# Editing a minibinder against ribosomal protein uL10

The target is bacterial large ribosomal subunit protein uL10.

Target sequence: MSLQRSEKEAVISEVSRLVAKAQTLVLAEYRGITVADMTKLRVQARSNGVRLSVLKNTLARRAVAGSAFDVLAGQMTGPLIYGFSEDAVAAAKVVAEFAKTNDKLVIRAGAFAGKALDVNGVKQLASIPSKEVLLAQLCGLLMSPISRTAVVLSALAAKKGEGEGVGQAQAVPA

Starting binder, the first template: SRMKRMLKRLYRATQRRVRMHKRMARAVRRAIRRHGPTRASMRRLRIIMAVIRNDRMIMQKIDLLLILMANE

Structure prediction before any mutation:
């Protein structure tokens, strides 16, 4: 496919802006996917803050050159859809979840934190809850009754020596 | 970032607490072996292990957060 030079430069500029904001890029093969399924994927992507774009690989390689996603340049072959997200896991989650139920979407590779990820790496990243969910889960654990018990137990151990002091004074040779 | 540093500090404090509670659990187990179990000693051991389990979950969530925040 050929585009005029000005159109190619516009695409590269647009993708460069996405690259500058994104933490994660995921590449997926989409050969044979139906229009209905592609629409479902794009709806799911929008709901999760994932920008999906079908790009000419030569333009994508130019747009990521010198960025953290340059590590994927060698993987940019064949017909690919590109998923960008500012959230570290969103692009991986959307693509991996959709691929579970649609065999026409096949994970090729991804990049996060300047590292290239193979298919398993993308799936592992997809399994991590979002930062917001993890923070909520962490707060819940910290506020739990059992965490308050941990504080009391540590204080009792320090006061009476039942923890470290018991181990020093009352330990019996095995 | 400030949050990243706070999470690392929390991780280390939680890890130290787990080590202390593991030593307490070992002491309770030794007492059980030597003198036999009682309702009190079994309850104490259950509480210590629940506290350790909860603290391990805290450490796991922090590990995942730090992975997600690698570029911050």
């Amino acid at each position: 496919m050929s585009l005029q030079r000005s159109e190619k430069e516009a695409v590269i500029s647009e993708v460069s802006r996405l690259v500058a904001k994104a933490q994660t890029l995921v590449l997926a093969e989409y050969r044979g996917i139906t229009v209905a399924d592609m629409t479902k994927l794009r709806v799911q992507a929008r709901s999760n803050g994932v920008r999906l774009s079908v790009l000419k690989n030569t333009l994508a390689r130019r747009a990521v050159a010198g960025s953290a996603f340059d590590v994927l340049a060698g993987q940019m072959t064949g017909p690919l859809i590109y998923g960008f997200s500012e959230d570290a896991v969103a692009a991986a989650k959307v693509v991996a979840e959709f691929a579970k139920t649609n065999d026409k979407l096949v994970i090729r590779a991804g990049a996060f934190a300047g590292k290239a990820l193979d298919v398993n790496g993308v799936k592992q990243l997809a399994s991590i809850p979002s930062k917001e969910v993890l923070l909520a889960q962490l707060c819940g654990l910290l506020m739990s009754p059992i965490s308050r018990t941990a504080v009391v137990l540590s204080a009792l151990a320090a006061k009476k020596g039942e923890g470290e002091g018991v181990g020093q004074a009352q330990a019996v040779p095995a | 970032s400030r949050m990243k540093r706070m999470l690392k500090r929390l991780y280390r404090a939680t890890q130290r607490r787990v080590r202390m509670h593991k030593r307490m659990a070992r002491a309770v187990r030794r007492a059980i072996r030597r003198h036999g179990p009682t309702r009190a000693s079994m309850r104490r051991l259950r509480i210590i292990m629940a506290v350790i389990r909860n603290d391990r979950m805290i450490m796991q969530k922090i590990d995942l957060l730090l992975i997600l925040m690698a570029n911050e």

The structures here are computed rather than measured, so every effect on binding is a prediction.

## Step 1: p.His21Phe/p.Glu72Asp

The binder's His21 touches target Ala150 and Leu153 and hydrogen-bonds to Ser154, while its Glu72 forms a salt bridge with target Lys131. Do these edits improve affinity?

Prediction: No, affinity is steady, and the template stays. Phe21 meets the same residues without the hydrogen bond, and the shorter Asp72 hardly reaches Lys131.

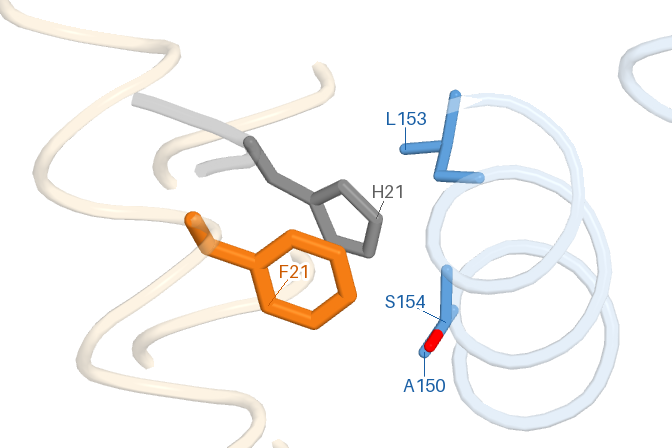
Binder p.His21Phe beside target Ala150, Leu153 and Ser154, with the old side chain gray, the new one orange and target residues blue. Throughout, dashed lines are the polar contacts of just the one model drawn; the text follows the consensus of the predictions, so the two can differ.

## Step 2: p.Ala50Gln/p.Leu65Phe/p.Leu68Met

Binder Ala50 touches target Ile146. Binder Leu65 and Leu68 share target Lys131 and Leu134, with Leu65 also reaching Leu135, and Leu68 reaching Ala88 and Ile128. Is the binder improved?

Prediction: It appears not; binding worsens. Phe65 keeps its partners, but Gln50 only grazes Ile146, and Met68 loses Ile128 and Leu134 while gaining a backbone hydrogen bond to Lys131. Thinner hydrophobic packing may be the cost.

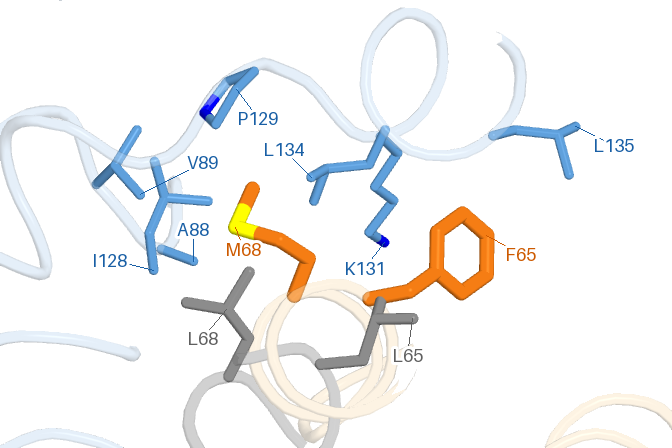
Binder p.Leu68Met/p.Leu65Phe with target Ala88, Ile128, Lys131, Leu134 and Leu135.

## Step 3: p.Arg44Lys/p.Ala50Arg/p.Glu72Pro

Binder Arg44 brushes target Glu162, Ala50 rests on target Ile146, and Glu72 pairs with target Lys131. Should we expect binding to change?

Prediction: It stays intact. Lys44 has no lasting contact, Arg50 skims Ile146, and Pro72 lies against target Ala113. The salt bridge looks dispensable.

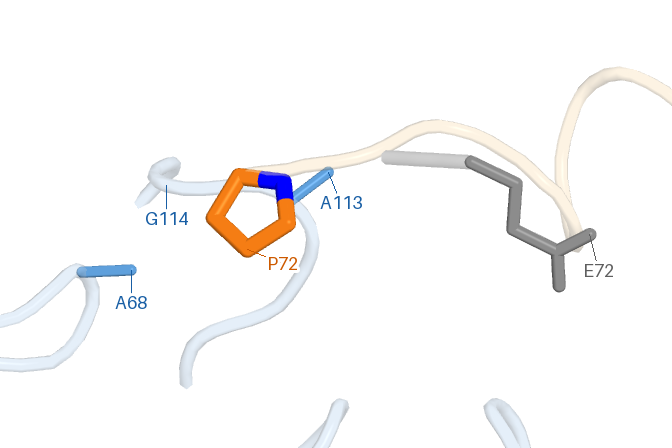
Binder p.Glu72Pro near target Ala68, Ala113 and Gly114, with the old binder overlaid on the new pose.

## Step 4: p.His21Leu/p.Asn54His

Binder His21 sits against target Ala150, Leu153 and Ser154. Binder Asn54 touches target Ile146 and hydrogen-bonds to Ser147. Does affinity rise?

Prediction: No, it holds level. Leu21 keeps only Leu153, while His54 hydrogen-bonds to target Ser144 and the Leu141 backbone. Gains and losses may cancel.

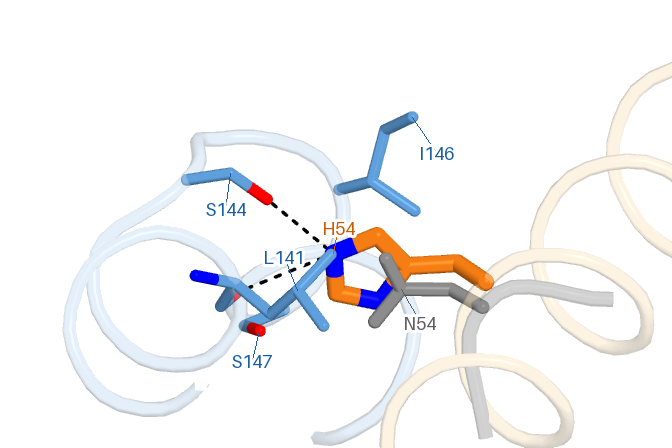
Binder p.Asn54His with target Leu141, Ser144, Ile146 and Ser147.

## Step 5: p.His21Phe/p.Leu64Gln

Binder His21 faces target Ala150, Leu153 and Ser154, and Leu64, on the second helix, lies against target Ile128 and Leu134. Is this a better binder?

Prediction: It appears so, by a wide margin, and it becomes the template. Phe21 and Gln64 keep their predecessors' partners, and binder Leu68 gains target Val89 and Ser130. Since Phe21 brought no gain in step 1, Gln64 or the pairing may be responsible, perhaps by letting the helix end settle better.

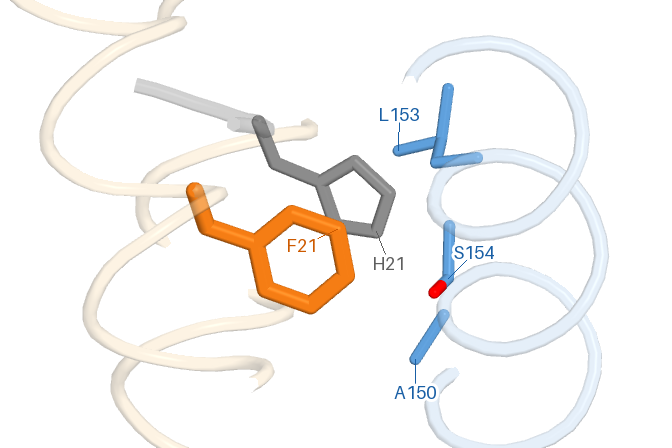
Binder p.His21Phe against target Ala150, Leu153 and Ser154.

## Step 6: p.Met24Ala/p.Leu65Ile

Binder Met24 now only grazes target Leu153 and Ala157, while Leu65 presses on target Lys131, Leu134 and Leu135. Will binding hold or shift?

Prediction: It holds, and the template stays. Ala24 finds target Val166. Ile65 keeps leucine's partners, as suits a similarly sized hydrophobic side chain.

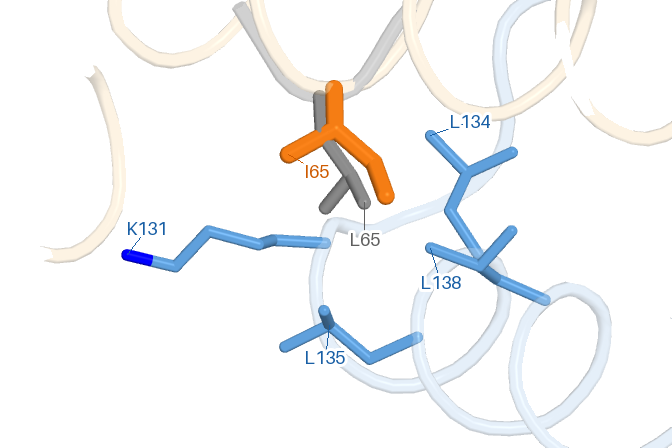
Binder p.Leu65Ile with target Lys131, Leu134, Leu135 and Leu138.

## Step 7: p.Phe21Val/p.Leu65Ser/p.Ile67Phe

Binder Phe21 covers target Ala150, Leu153 and Ser154; Leu65 covers target Lys131, Leu134 and Leu135; and Ile67 touches target Phe112 and Ile128. Does this set improve affinity?

Prediction: No, affinity drops sharply. Val21 loses steady contact, Ser65 scarcely reaches the leucines, and Phe67 trades Phe112 for target Leu125. Shrinking side chains on both helices probably leaves hydrophobic surface uncovered.

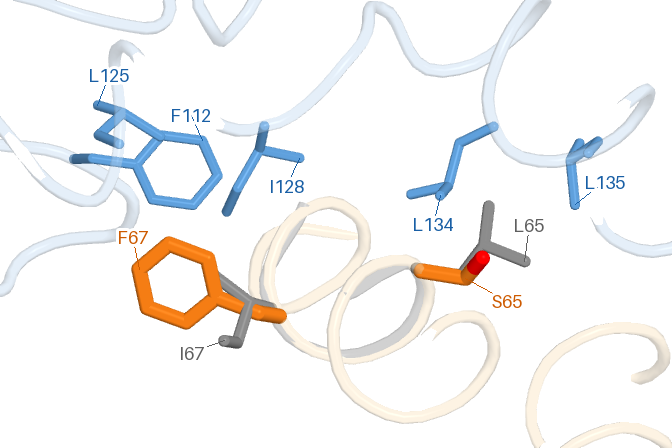
Binder p.Ile67Phe/p.Leu65Ser with target Phe112, Leu125, Ile128, Leu134 and Leu135, the old binder overlaid on the new pose.

## Step 8: p.Ala40Lys/p.Glu72Gln

Binder Ala40 has no steady partner, and Glu72 bridges to target Lys131. Is the binder improved?

Prediction: It appears not; little changes. Lys40 also stays clear of the target, and neutral Gln72 only brushes Lys131. Exposed salt bridges often contribute little, which may apply here.

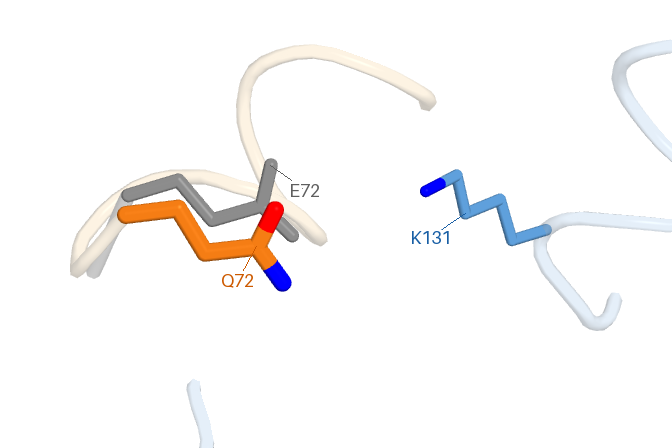
Binder p.Glu72Gln beside target Lys131.

## Step 9: p.Met24Glu/p.Ile47Val/p.Asn54His

Binder Met24 skims target Leu153 and Ala157, Ile47 skims target Thr149 and Leu153, and Asn54 touches target Ile146. Should we expect a change in binding?

Prediction: It stays intact. Glu24 and Val47 remain peripheral. His54 again hydrogen-bonds to target Ser144 and the Leu141 backbone, perhaps only replacing bonds to water.

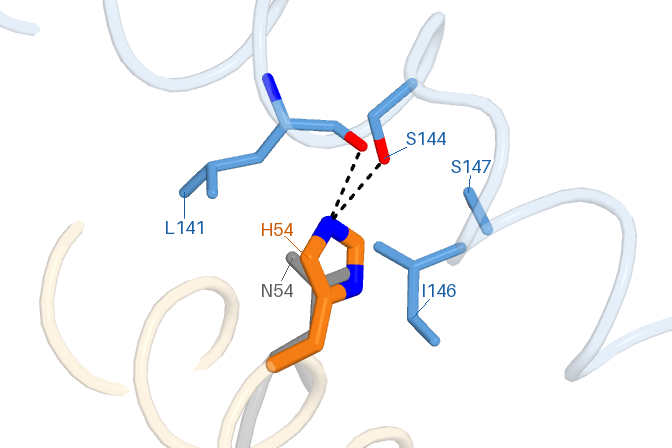
Binder p.Asn54His among target Leu141, Ser144, Ile146 and Ser147.

## Step 10: p.Leu7Val/p.Leu68Glu

Binder Leu7 grazes target Leu138, and Leu68 nestles among target Val89, Ile128, Ser130, Lys131 and Leu134. Does affinity go up?

Prediction: No, it drops. Val7 loses touch, and Glu68 keeps only Ile128 and Leu134 while approaching target Asp87. Lost packing and repulsion between like charges are plausible causes.

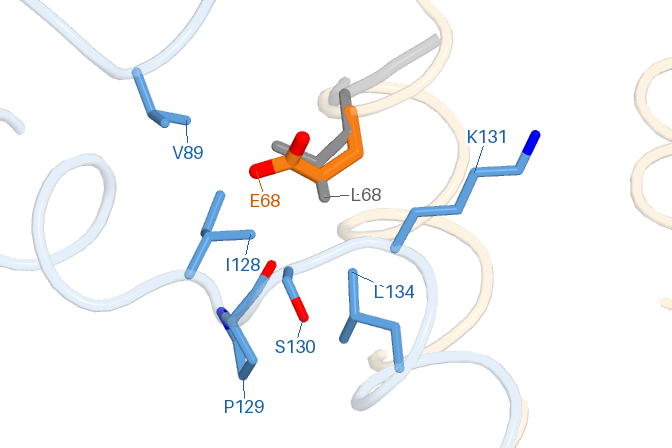
Binder p.Leu68Glu with target Val89, Ile128, Ser130, Lys131 and Leu134.

## Step 11: p.Leu7Phe/p.Leu10Tyr/p.Met69Glu

Binder Leu7 brushes target Leu138, Leu10 rests on target Leu142, and Met69 lies along target Lys131. Do these edits make a better binder?

Prediction: It appears not; binding worsens, although Glu69 forms a salt bridge with Lys131. Tyr10 keeps Leu142 and Phe7 skims target Leu135. Binder Arg17 loses target Ala150 and binder Leu68 loses target Ser130, but the contacts single out no cause.

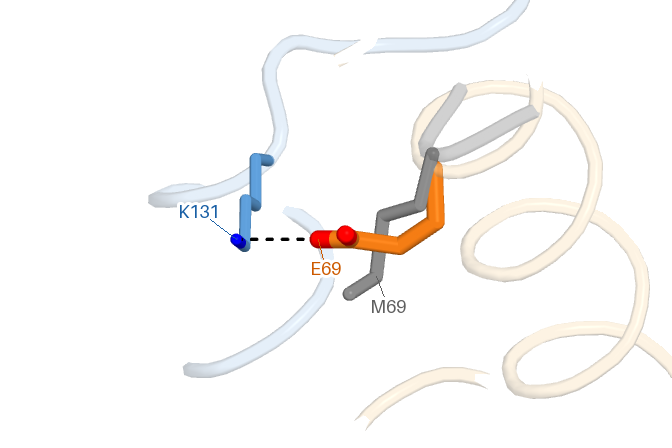
Binder p.Met69Glu beside target Lys131.

## Step 12: p.Leu7Phe/p.Arg44Gln

Binder Leu7 only just reaches target Leu138, and Arg44 has no lasting contact. Will binding stay as it is?

Prediction: Yes, it stays intact. Phe7 meets target Leu135 and Leu138, while Gln44 touches target Val172 and hydrogen-bonds to the Gln170 backbone. That end of the target may be too mobile to offer much.

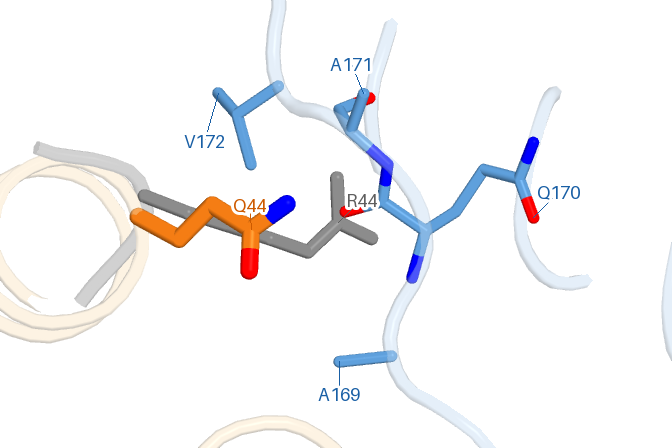
Binder p.Arg44Gln with target Ala169, Gln170, Ala171 and Val172.

## Step 13: p.Leu7Phe/p.Leu65Glu

Binder Leu7 sits at the edge of target Leu138, and Leu65 against target Lys131, Leu134 and Leu135. Does this pair improve affinity?

Prediction: No, affinity falls steeply. Phe7 touches Leu135, Glu65 keeps only Lys131, and the binder shifts position. Phe7 was tolerated in step 12, so the likelier cause is a charge facing the target's leucines.

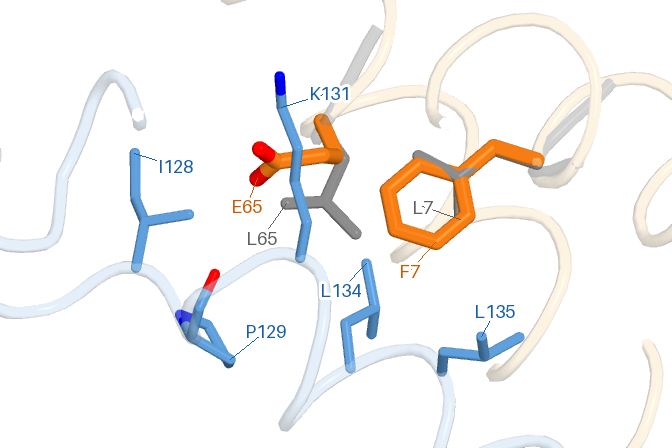
Binder p.Leu65Glu/p.Leu7Phe with target Lys131, Leu134 and Leu135, the old binder overlaid on the new pose.

## Step 14: p.Arg43Lys/p.Ile58Pro/p.Met69Phe

Binder Arg43 has no steady partner, Ile58 fits against target Leu138, Leu141 and Leu142, and Met69 touches target Lys131. Is the binder improved?

Prediction: It appears not; binding worsens greatly. Lys43 and Phe69 behave like their predecessors, but Pro58 keeps only Leu141. Proline lacks a backbone NH and may also distort the helix.

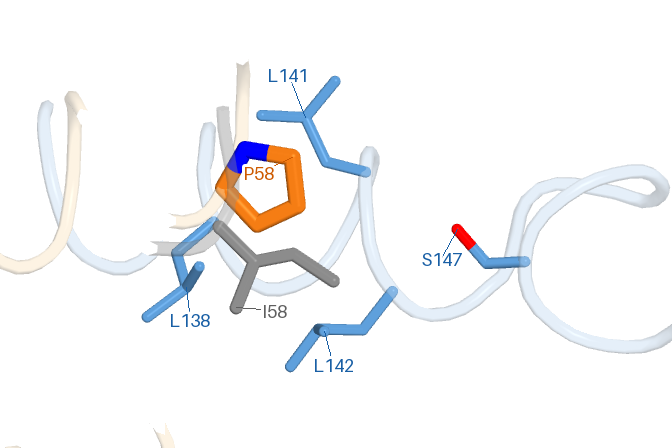
Binder p.Ile58Pro with target Leu138, Leu141, Leu142 and Ser147.

## Step 15: p.Asn54Met/p.Arg56Gln/p.Ala70Val

Binder Asn54 touches target Ile146, Arg56 has no lasting contact, and Ala70, just past the second helix, touches target Phe112. Should we expect binding to hold or change?

Prediction: It changes for the better, giving a new template. Met54 lies on target Ile146 and Ser147, Val70 reaches target Gln23 as well as Phe112, and Gln56 stays free. Added nonpolar packing may help, though no edit is tested alone.

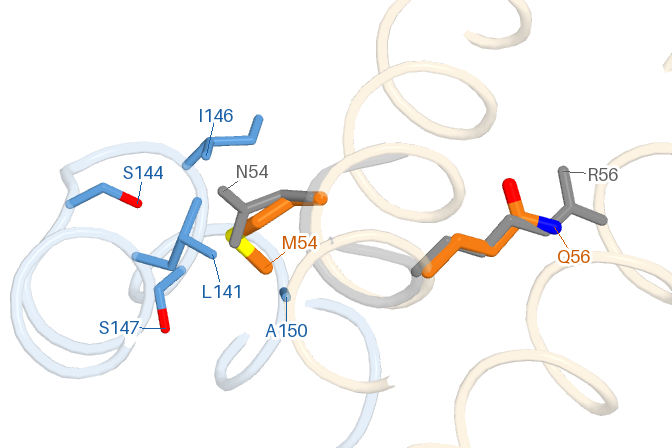
Binder p.Asn54Met/p.Arg56Gln with target Leu141, Ser144, Ile146, Ser147 and Ala150.

## Step 16: p.Val28Arg/p.Ile58Tyr/p.Gln64Asn

Binder Val28 has no steady partner, Ile58 meets target Leu138, Leu141 and Leu142, and Gln64 meets target Ile128 and Leu134. Does affinity improve?

Prediction: No, it drops sharply, and the template stays. Arg28 stays clear, and Tyr58 and Asn64 keep the same partners, so the contacts do not explain the fall. Tyrosine may be too bulky or polar for this leucine patch.

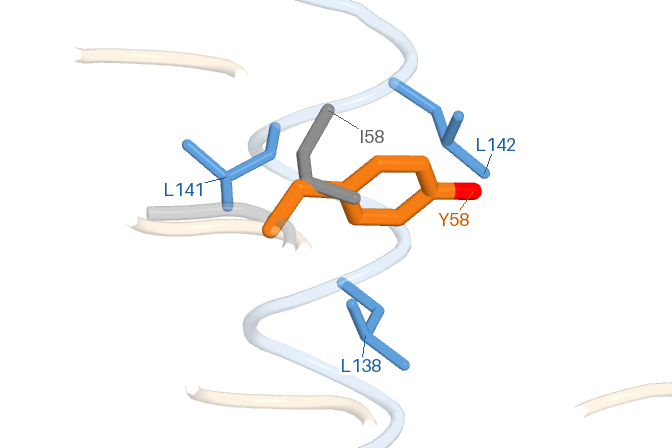
Binder p.Ile58Tyr against target Leu138, Leu141 and Leu142.

## The final design

The best design comes from step 15 and carries p.His21Phe/p.Asn54Met/p.Arg56Gln/p.Leu64Gln/p.Ala70Val. It is predicted to bind far better than the start, with a confidently modeled interface.

Final sequence: SRMKRMLKRLYRATQRRVRMFKRMARAVRRAIRRHGPTRASMRRLRIIMAVIRMDQMIMQKIDQLLILMVNE

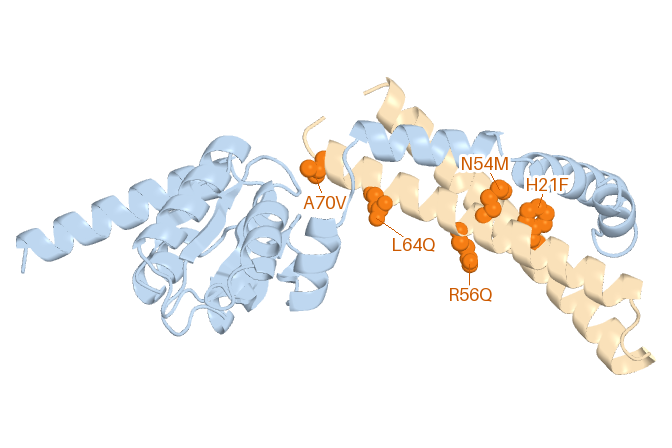
The final complex, with the target pale blue, the binder pale orange and side chains that differ from the start as orange spheres.

## What uL10 wants from a binder

The predictions favor hydrophobic coverage of the target's helical surface from Leu134 to Leu153. The binder's second helix supplies most of it: Ile58 against target Leu138, Leu141 and Leu142; leucine or isoleucine at 65 against target Leu134 and Leu135; and Leu68 among target Val89, Ile128 and Leu134.

Around that core, the favored design puts Phe21 over target Ala150 and Leu153, Met54 on target Ile146, Gln64 by target Ile128 and Val70 on target Phe112. These arrive in groups, so their separate contributions are uncertain.

The predictions disfavor designs with proline or tyrosine at binder position 58, serine, glutamate or phenylalanine at 65, and glutamate or methionine at 68, though each comes with other edits. Binder positions 24, 40, 44 and 72 tolerate change. Extra hydrogen bonds and salt bridges bring no evident gain, so keeping well-fitted nonpolar side chains on the target's leucines comes first.